# Minibinder mutations against a YigZ family protein

The target is a YigZ family protein from an Oscillospiraceae bacterium.

Target sequence: MTEYLIPTKDADAEFIEKRSRFIGHIFHTETEEEALACLKKMREKYWDATHNVYAYIIKDGATRFSDDGEPGGTAGMPVLQVLQREGIFNVTCVVTRYFGGILLGAGGLVRAYAHSAKIALDAAGRSMKRVWTGVYLPCPYSWFERIKLEVAAYGGIIQKSDFGMDVEFELLLPEAQTQPFLDRVFDISAGTIEGMILENEYRAFPVDDLSP

Starting binder sequence: MRIRTYKLKGGVYVFVAEYEDEDGEIVKFYYIKEPDLPPNEYLAFNTLEEMKKYISENYEGVEDELEEIEE

Modelled complex:
């Protein structure tokens, strides 16, 4: 597939469970070399942590994980599972744990490590790498809010809104949704709103901002 | 949690694991430990076929052993 999710940015998030501190880290890594460099940095920064668990996925490359001394199957694998369920690629997740003196048990560890990955990934955000079609769309001010709703419904992104004699939108639409979107807008406006197709781009844009 | 382990010639360990997630779904994992990887570090694959392909391309004389590995 030419279409896949990546992290929007590097991020971290943390929580405490039964006195253990879990710090989830997400890095956008395009290569295994970048992933390994992130792992090295985290081991150096958190040299005193009880564990530095990791998983990474490189699109069309290696997928690796480590429990880093946690019981087998309780740490690296839950982290990797979170990334895989999200369908996210070019990602490195490190979960740093400071043991707090209270054992969580195997089930508790699985949940804590999965949760650590989830909250860090939510902080990083998700971007869809796909073919985007540019659209220039002038419309009357009275249509501003309706056009925003239609853009969102078709999976589009508003790059720019210029306010002059009318509203001038610069949009990106998924390639397959561009003509359906244009047809929809033309129809609901009784032919008074027409967009102009611009060039295509293969790049990543955040998808978490598509909701109204 | 079920993990089947196979030891191949050349020092490669192969793991086929099944986990029940919090939703009750069975999740399968295919991963290996290569002789050059640091302790507790693993290479993972999406399918059994992809794992076997990687091993056959990178390790000689293990074809019969790979045939014995099942879902």
């Amino acid at each position: 597939m030419t279409e896949y999710l990546i992290p929007t940015k590097d991020a971290d998030a943390e929580f405490i469970e039964k006195r253990s501190r879990f710090i989830g880290h997400i890095f956008h890594t395009e290569t295994e070399e970048e992933a390994l460099a992130c792992l090295k940095k985290m081991r150096e920064k958190y040299w005193d942590a009880t564990h530095n668990v990791y998983a990474y996925i490189i699109k069309d490359g290696a997928t690796r994980f480590s429990d880093d001394g946690e019981p087998g199957g309780t740490a690296g694998m839950p982290v990797l599972q979170v990334l895989q369920r999200e369908g996210i690629f070019n990602v490195t997740c490190v979960v740093t744990r400071y043991f707090g003196g209270i054992l969580l048990g195997a089930g508790g560890l699985v949940r804590a490590y999965a949760h650590s990955a989830k909250i860090a990934l939510d902080a990083a955000g998700r971007s869809m790498k796909r073919v985007w079609t540019g659209v220039y769309l002038p419309c009357p001010y009275s249509w501003f809010e309706r056009i925003k709703l239609e853009v969102a419904a078709y999976g589009g992104i508003i790059q720019k809104s210029d306010f002059g004699m009318d509203v001038e939108f610069e949009l990106l639409l998924p390639e397959a949704q561009t003509q359906p979107f244009l047809d929809r807008v033309f129809d609901i406006s009784a032919g008074t709103i027409e967009g102009m197709i611009l060039e295509n781009e293969y790049r990543a844009f955040p998808v978490d901002d598509l909701s109204p | 949690m079920r993990i089947r382990t196979y030891k191949l010639k050349g020092g490669v360990y192969v793991f086929v694991a099944e986990y029940e997630d919090e939703d009750g779904e069975i999740v399968k994992f295919y991963y290996i430990k290569e002789p050059d990887l640091p302790p507790n570090e693993y290479l993972a694959f999406n399918t059994l076929e992809e794992m076997k392909k990687y091993i056959s391309e990178n390790y000689e004389g293990v074809e019969d052993e790979l045939e014995e590995i099942e879902e």

All structures and binding effects described here are computed predictions, not measurements.

## F29I+N40L

Binder F29, on strand 3, rests against target M77 and Q81, while loop residue N40 hydrogen-bonds through its backbone to target S66. In prediction, this candidate looks like a far worse binder than its parent, the starting design. No reliable complex emerges, and the two mutations' effects cannot be separated.

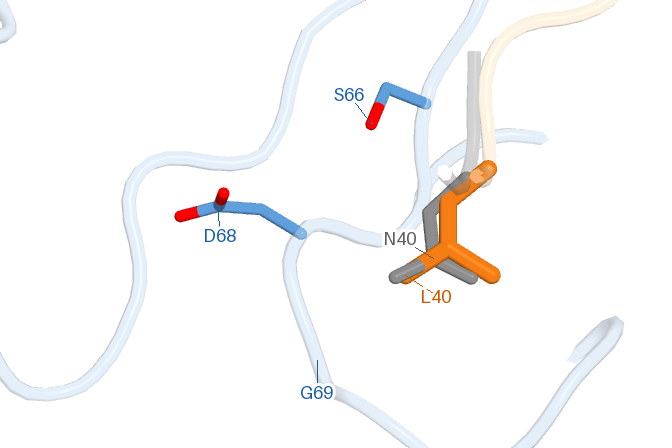
N40L near S66, D68 and G69, with the old side chain gray, the new one orange and target residues blue. The close-ups each come from a single predicted structure, whose polar contacts are dashed; the text goes by what most predictions agree on, which may be fewer bonds.

## F29T+M51L

Binder F29 leans on target M77 and Q81; M51, in binder helix 1, has no lasting target contact. The pair is predicted to make the binder less sticky. T29 keeps both contacts and hydrogen-bonds to Q81, which may not repay the lost aromatic surface, though M51L could also contribute.

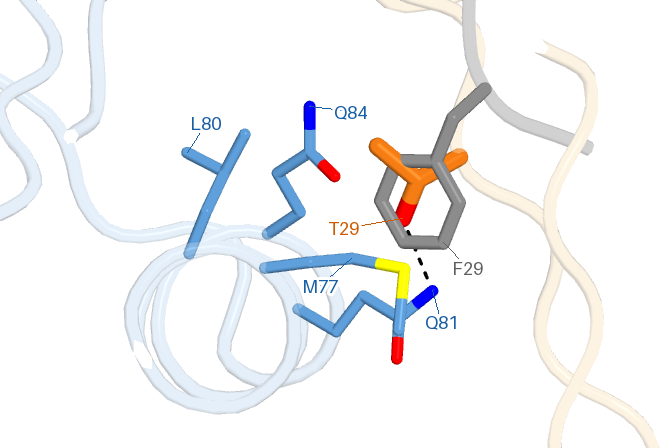
F29T beside target M77, L80, Q81 and Q84.

## V27A+F29N

On binder strand 3, V27 grazes target Q81 and F29 covers M77 and Q81. The resulting binder is computed to be looser than the parent. Its placement is uncertain, perhaps because both mutations remove nonpolar surface facing the target helix.

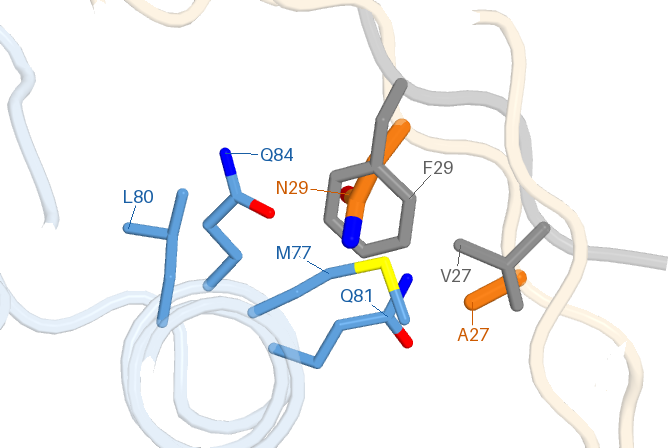
V27A+F29N near target M77, L80, Q81 and Q84.

## Y31V+N40S

Binder Y31, on strand 3, contacts target F65 and M77, and the N40 backbone bonds to target S66. Together these mutations are a large predicted setback. No dependable binding mode appears. Valine may be too short to reach the hydrophobic patch, but its effect is not isolated.

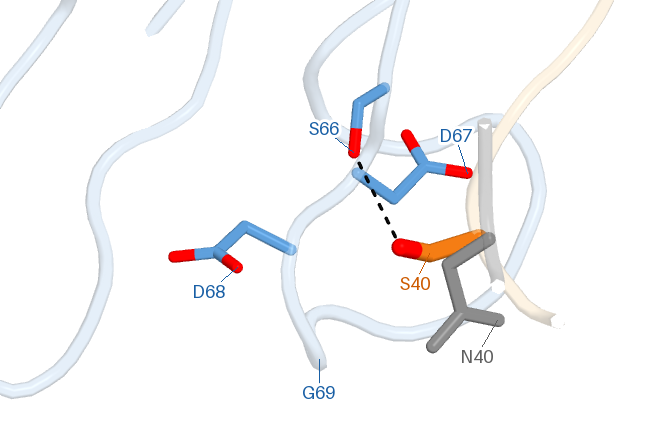
N40S beside target S66, D67, D68 and G69.

## Y42I

Binder Y42, on strand 4, pairs backbone to backbone with target F65 and also lies against it. The variant looks like a much worse binder in the model and has no settled position. The interface probably needs the flat ring as well as the backbone pairing.

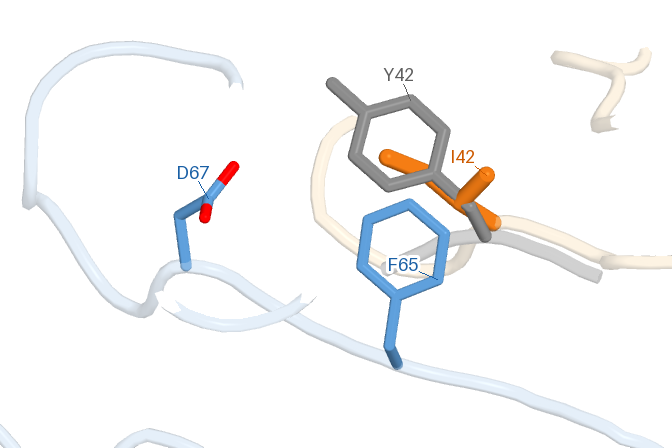
Y42I beside target F65 and D67.

## Y42L

Leucine replaces the same binder tyrosine, the partner of target F65. This renders the modelled binder far less sticky, again without a credible complex. With both leucine and isoleucine falling short, hydrophobicity alone seems insufficient here.

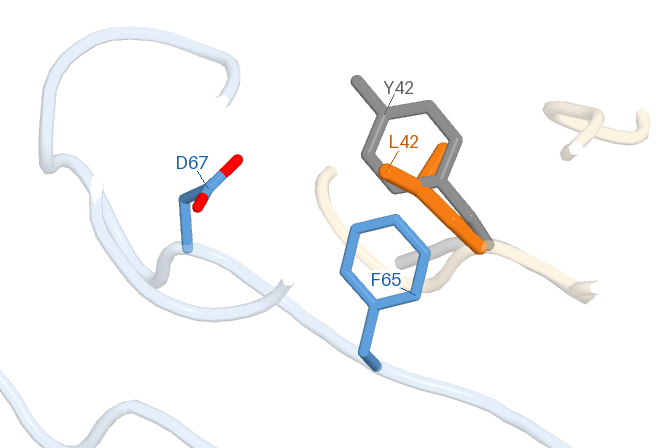
Y42L beside target F65 and D67.

## L43P

Binder L43, on strand 4, touches target R64. The candidate is predicted to bind far more loosely than the parent and cannot be placed reliably. Proline restricts the backbone and probably distorts the strand between binder Y42 and A44, which both pair with the target.

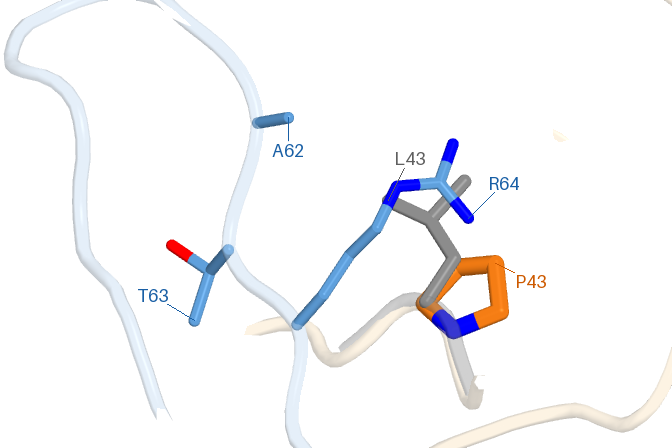
L43P near target A62, T63 and R64.

## E41A+Y42K

On binder strand 4, E41 forms a salt bridge with target R43 and hydrogen-bonds to and rests on Y54; Y42 pairs with target F65. The combination is a computed setback. The bound arrangement is unresolved, and losing either the carboxylate or the ring could be responsible.

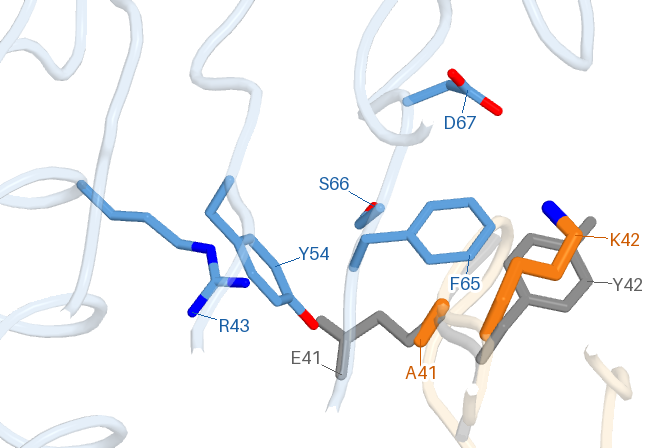
E41A+Y42K among target R43, Y54, F65, S66 and D67.

## D21N+A44P

Binder D21, on strand 2, forms a salt bridge with target R85. A44, on strand 4, pairs with the backbone of target T63 and touches T63 and F65. The variant looks like a worse binder in prediction.

N21 only brushes target Q81 and R85. P44 adds contact with target L80 but, lacking an amide hydrogen, loses the backbone bond. Binder E41 loses target R43, bonds to Y56 and nears the like-charged E32, while binder M1 gains target T74. The lost polar links plausibly outweigh the gains.

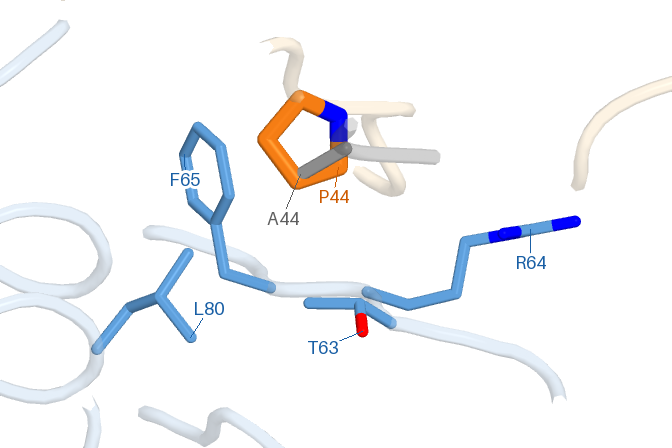
A44P beside target T63, R64, F65 and L80.

## N40D+I55V

Binder N40 bonds through its backbone to target S66; I55, in binder helix 1, makes no consistent target contact. The pair renders the binder stickier in the model, and this candidate becomes the parent.

D40 keeps the S66 bond, pairs with the backbone of target D67 and hydrogen-bonds to that of G69. Binder E22 gains a salt bridge to target K118. Better loop anchoring is a likely explanation, although I55V may contribute indirectly.

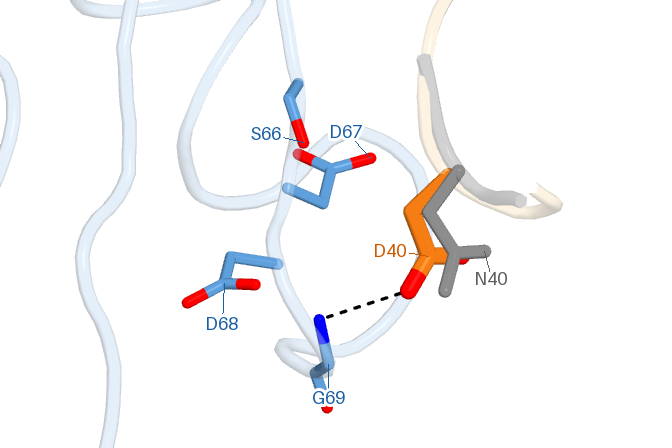
N40D beside target S66, D67, D68 and G69.

## Y19M

In the new parent, binder Y19 on strand 2 contacts target P78, Q81 and V110. The resulting binder is predicted to be much tighter, and Y19M is carried forward. M19 lies against target M77, P78 and Q81; its flexible, nonpolar side chain probably fits this helix better than a rigid ring.

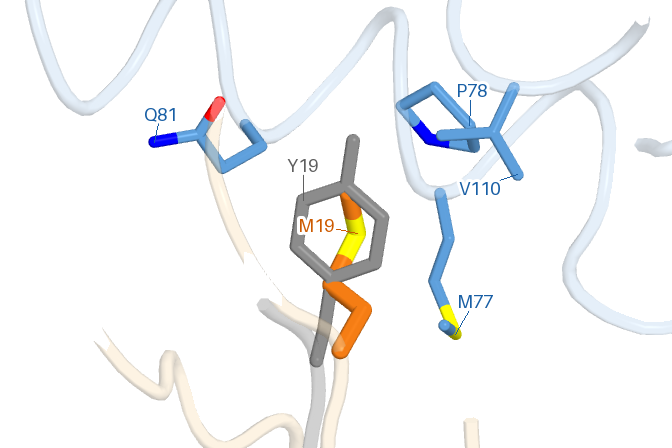
Y19M among target M77, P78, Q81 and V110.

## E34D+L43M

Binder loop residue E34 skims target R64, and L43 rests against it. Together the mutations are a large predicted setback. D34 has no stable contact, while M43 and now binder E41 touch R64. Elsewhere, binder A17 loses target M77, and M19 loses M77 and P78, suggesting a shift away from the helix that cannot be assigned to either mutation.

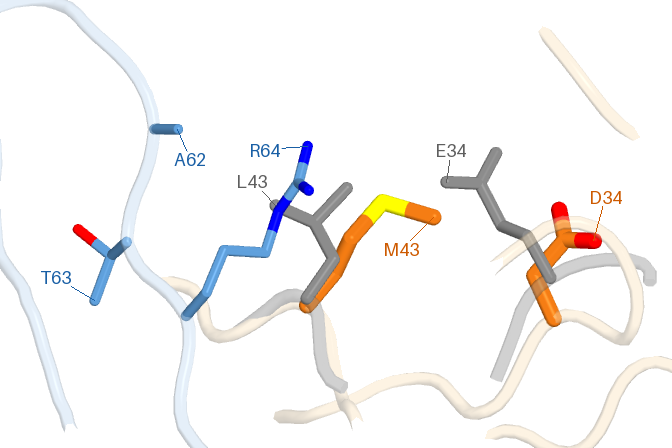
E34D+L43M near target A62, T63 and R64.

## E22Q

Binder loop residue E22 forms salt bridges with target R85 and K118. The variant's predicted binding looks neither better nor worse, so the parent stays. Q22 merely brushes R85, suggesting that these bridges add little, perhaps because water competes for the charges.

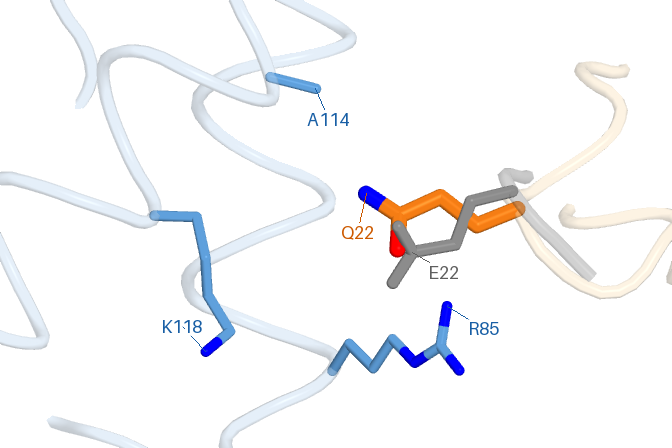
E22Q near target R85, A114 and K118.

## D40S+A44I

In this parent, binder D40 hydrogen-bonds to the backbones of target D68 and G69, touching D68 despite their like charges. Binder A44 pairs with target T63 and contacts F65. The mutations render the modelled binder far less sticky, with no trustworthy placement. Serine may weaken the loop anchor, or isoleucine may crowd the paired strands.

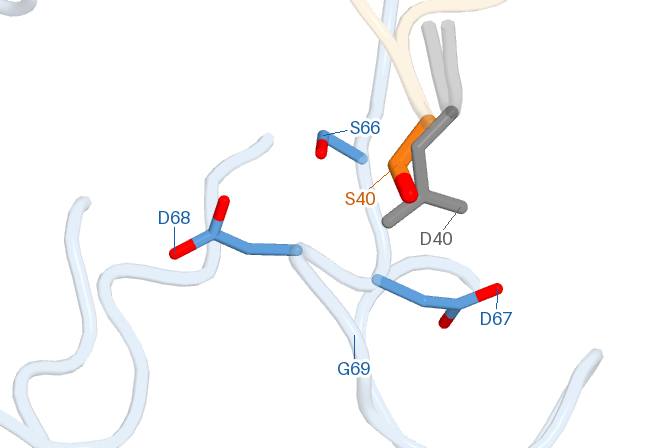
D40S beside target S66, D67, D68 and G69.

## A17L

Binder A17, on strand 2, touches target M77. The candidate is computed to be a far looser binder than the parent. No convincing complex forms, possibly because leucine overfills the space beside M77.

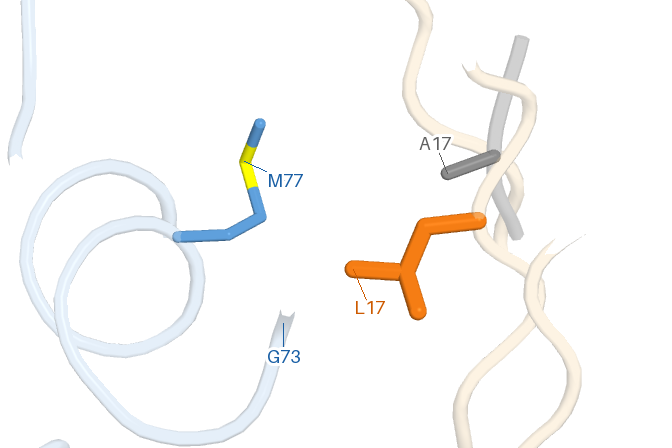
A17L near target G73 and M77.

## Y31T

Binder Y31 lies against target F65. Threonine here is a major setback for predicted binding. T31 still touches F65, but binder M19 loses target M77, so the larger ring may support the surrounding hydrophobic cluster.

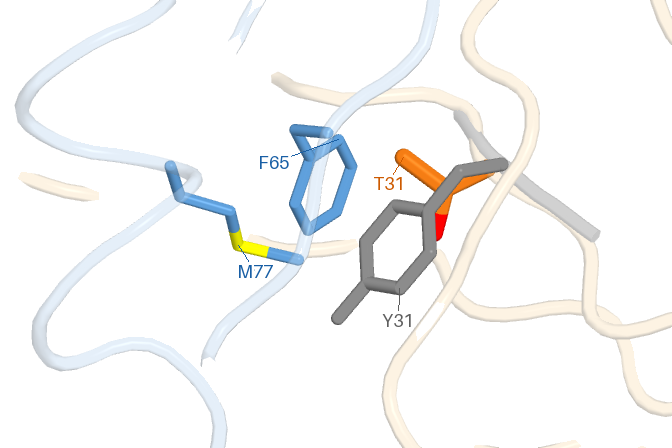
Y31T beside target F65 and M77.

## Final design: Y19M+N40D+I55V

The best design carries these three mutations. It has a confidently modelled interface and is predicted to bind far better than the starting design.

Final sequence: MRIRTYKLKGGVYVFVAEMEDEDGEIVKFYYIKEPDLPPDEYLAFNTLEEMKKYVSENYEGVEDELEEIEE

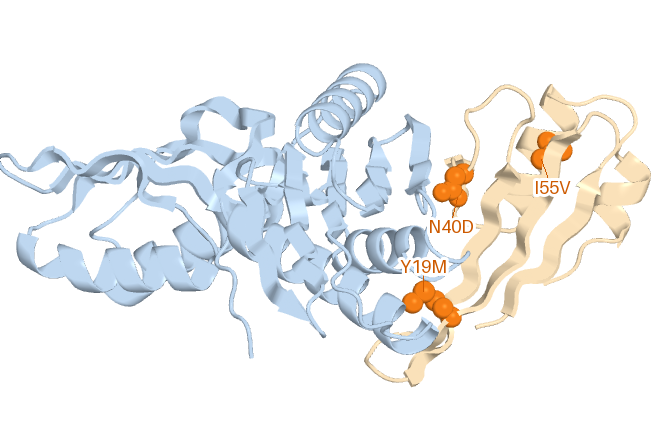
The final complex, with the target pale blue, the binder pale orange and the Y19M+N40D+I55V side chains as orange spheres.

## What this target wants

The predictions favor a binder strand paired with target T63 and F65, carrying an aromatic Y42, leucine at 43 and a small A44, with E41 bonding to target Y54. Just before that strand, they favor aspartate at 40 against the target's D68–G69 backbone, although its gain is seen only alongside I55V.

Against target M77 through Q81, they favor close nonpolar packing from a flexible M19, a small A17 and an aromatic F29, with the Y31 ring on target F65. The support for F29 and A44 comes only from paired mutations. Acidic binder residues 21–23 meet target R85, though the charge at 22 appears dispensable.

The predictions argue against proline in the pairing strand, extra bulk at binder position 17, and giving up the rings at 29, 31 and 42.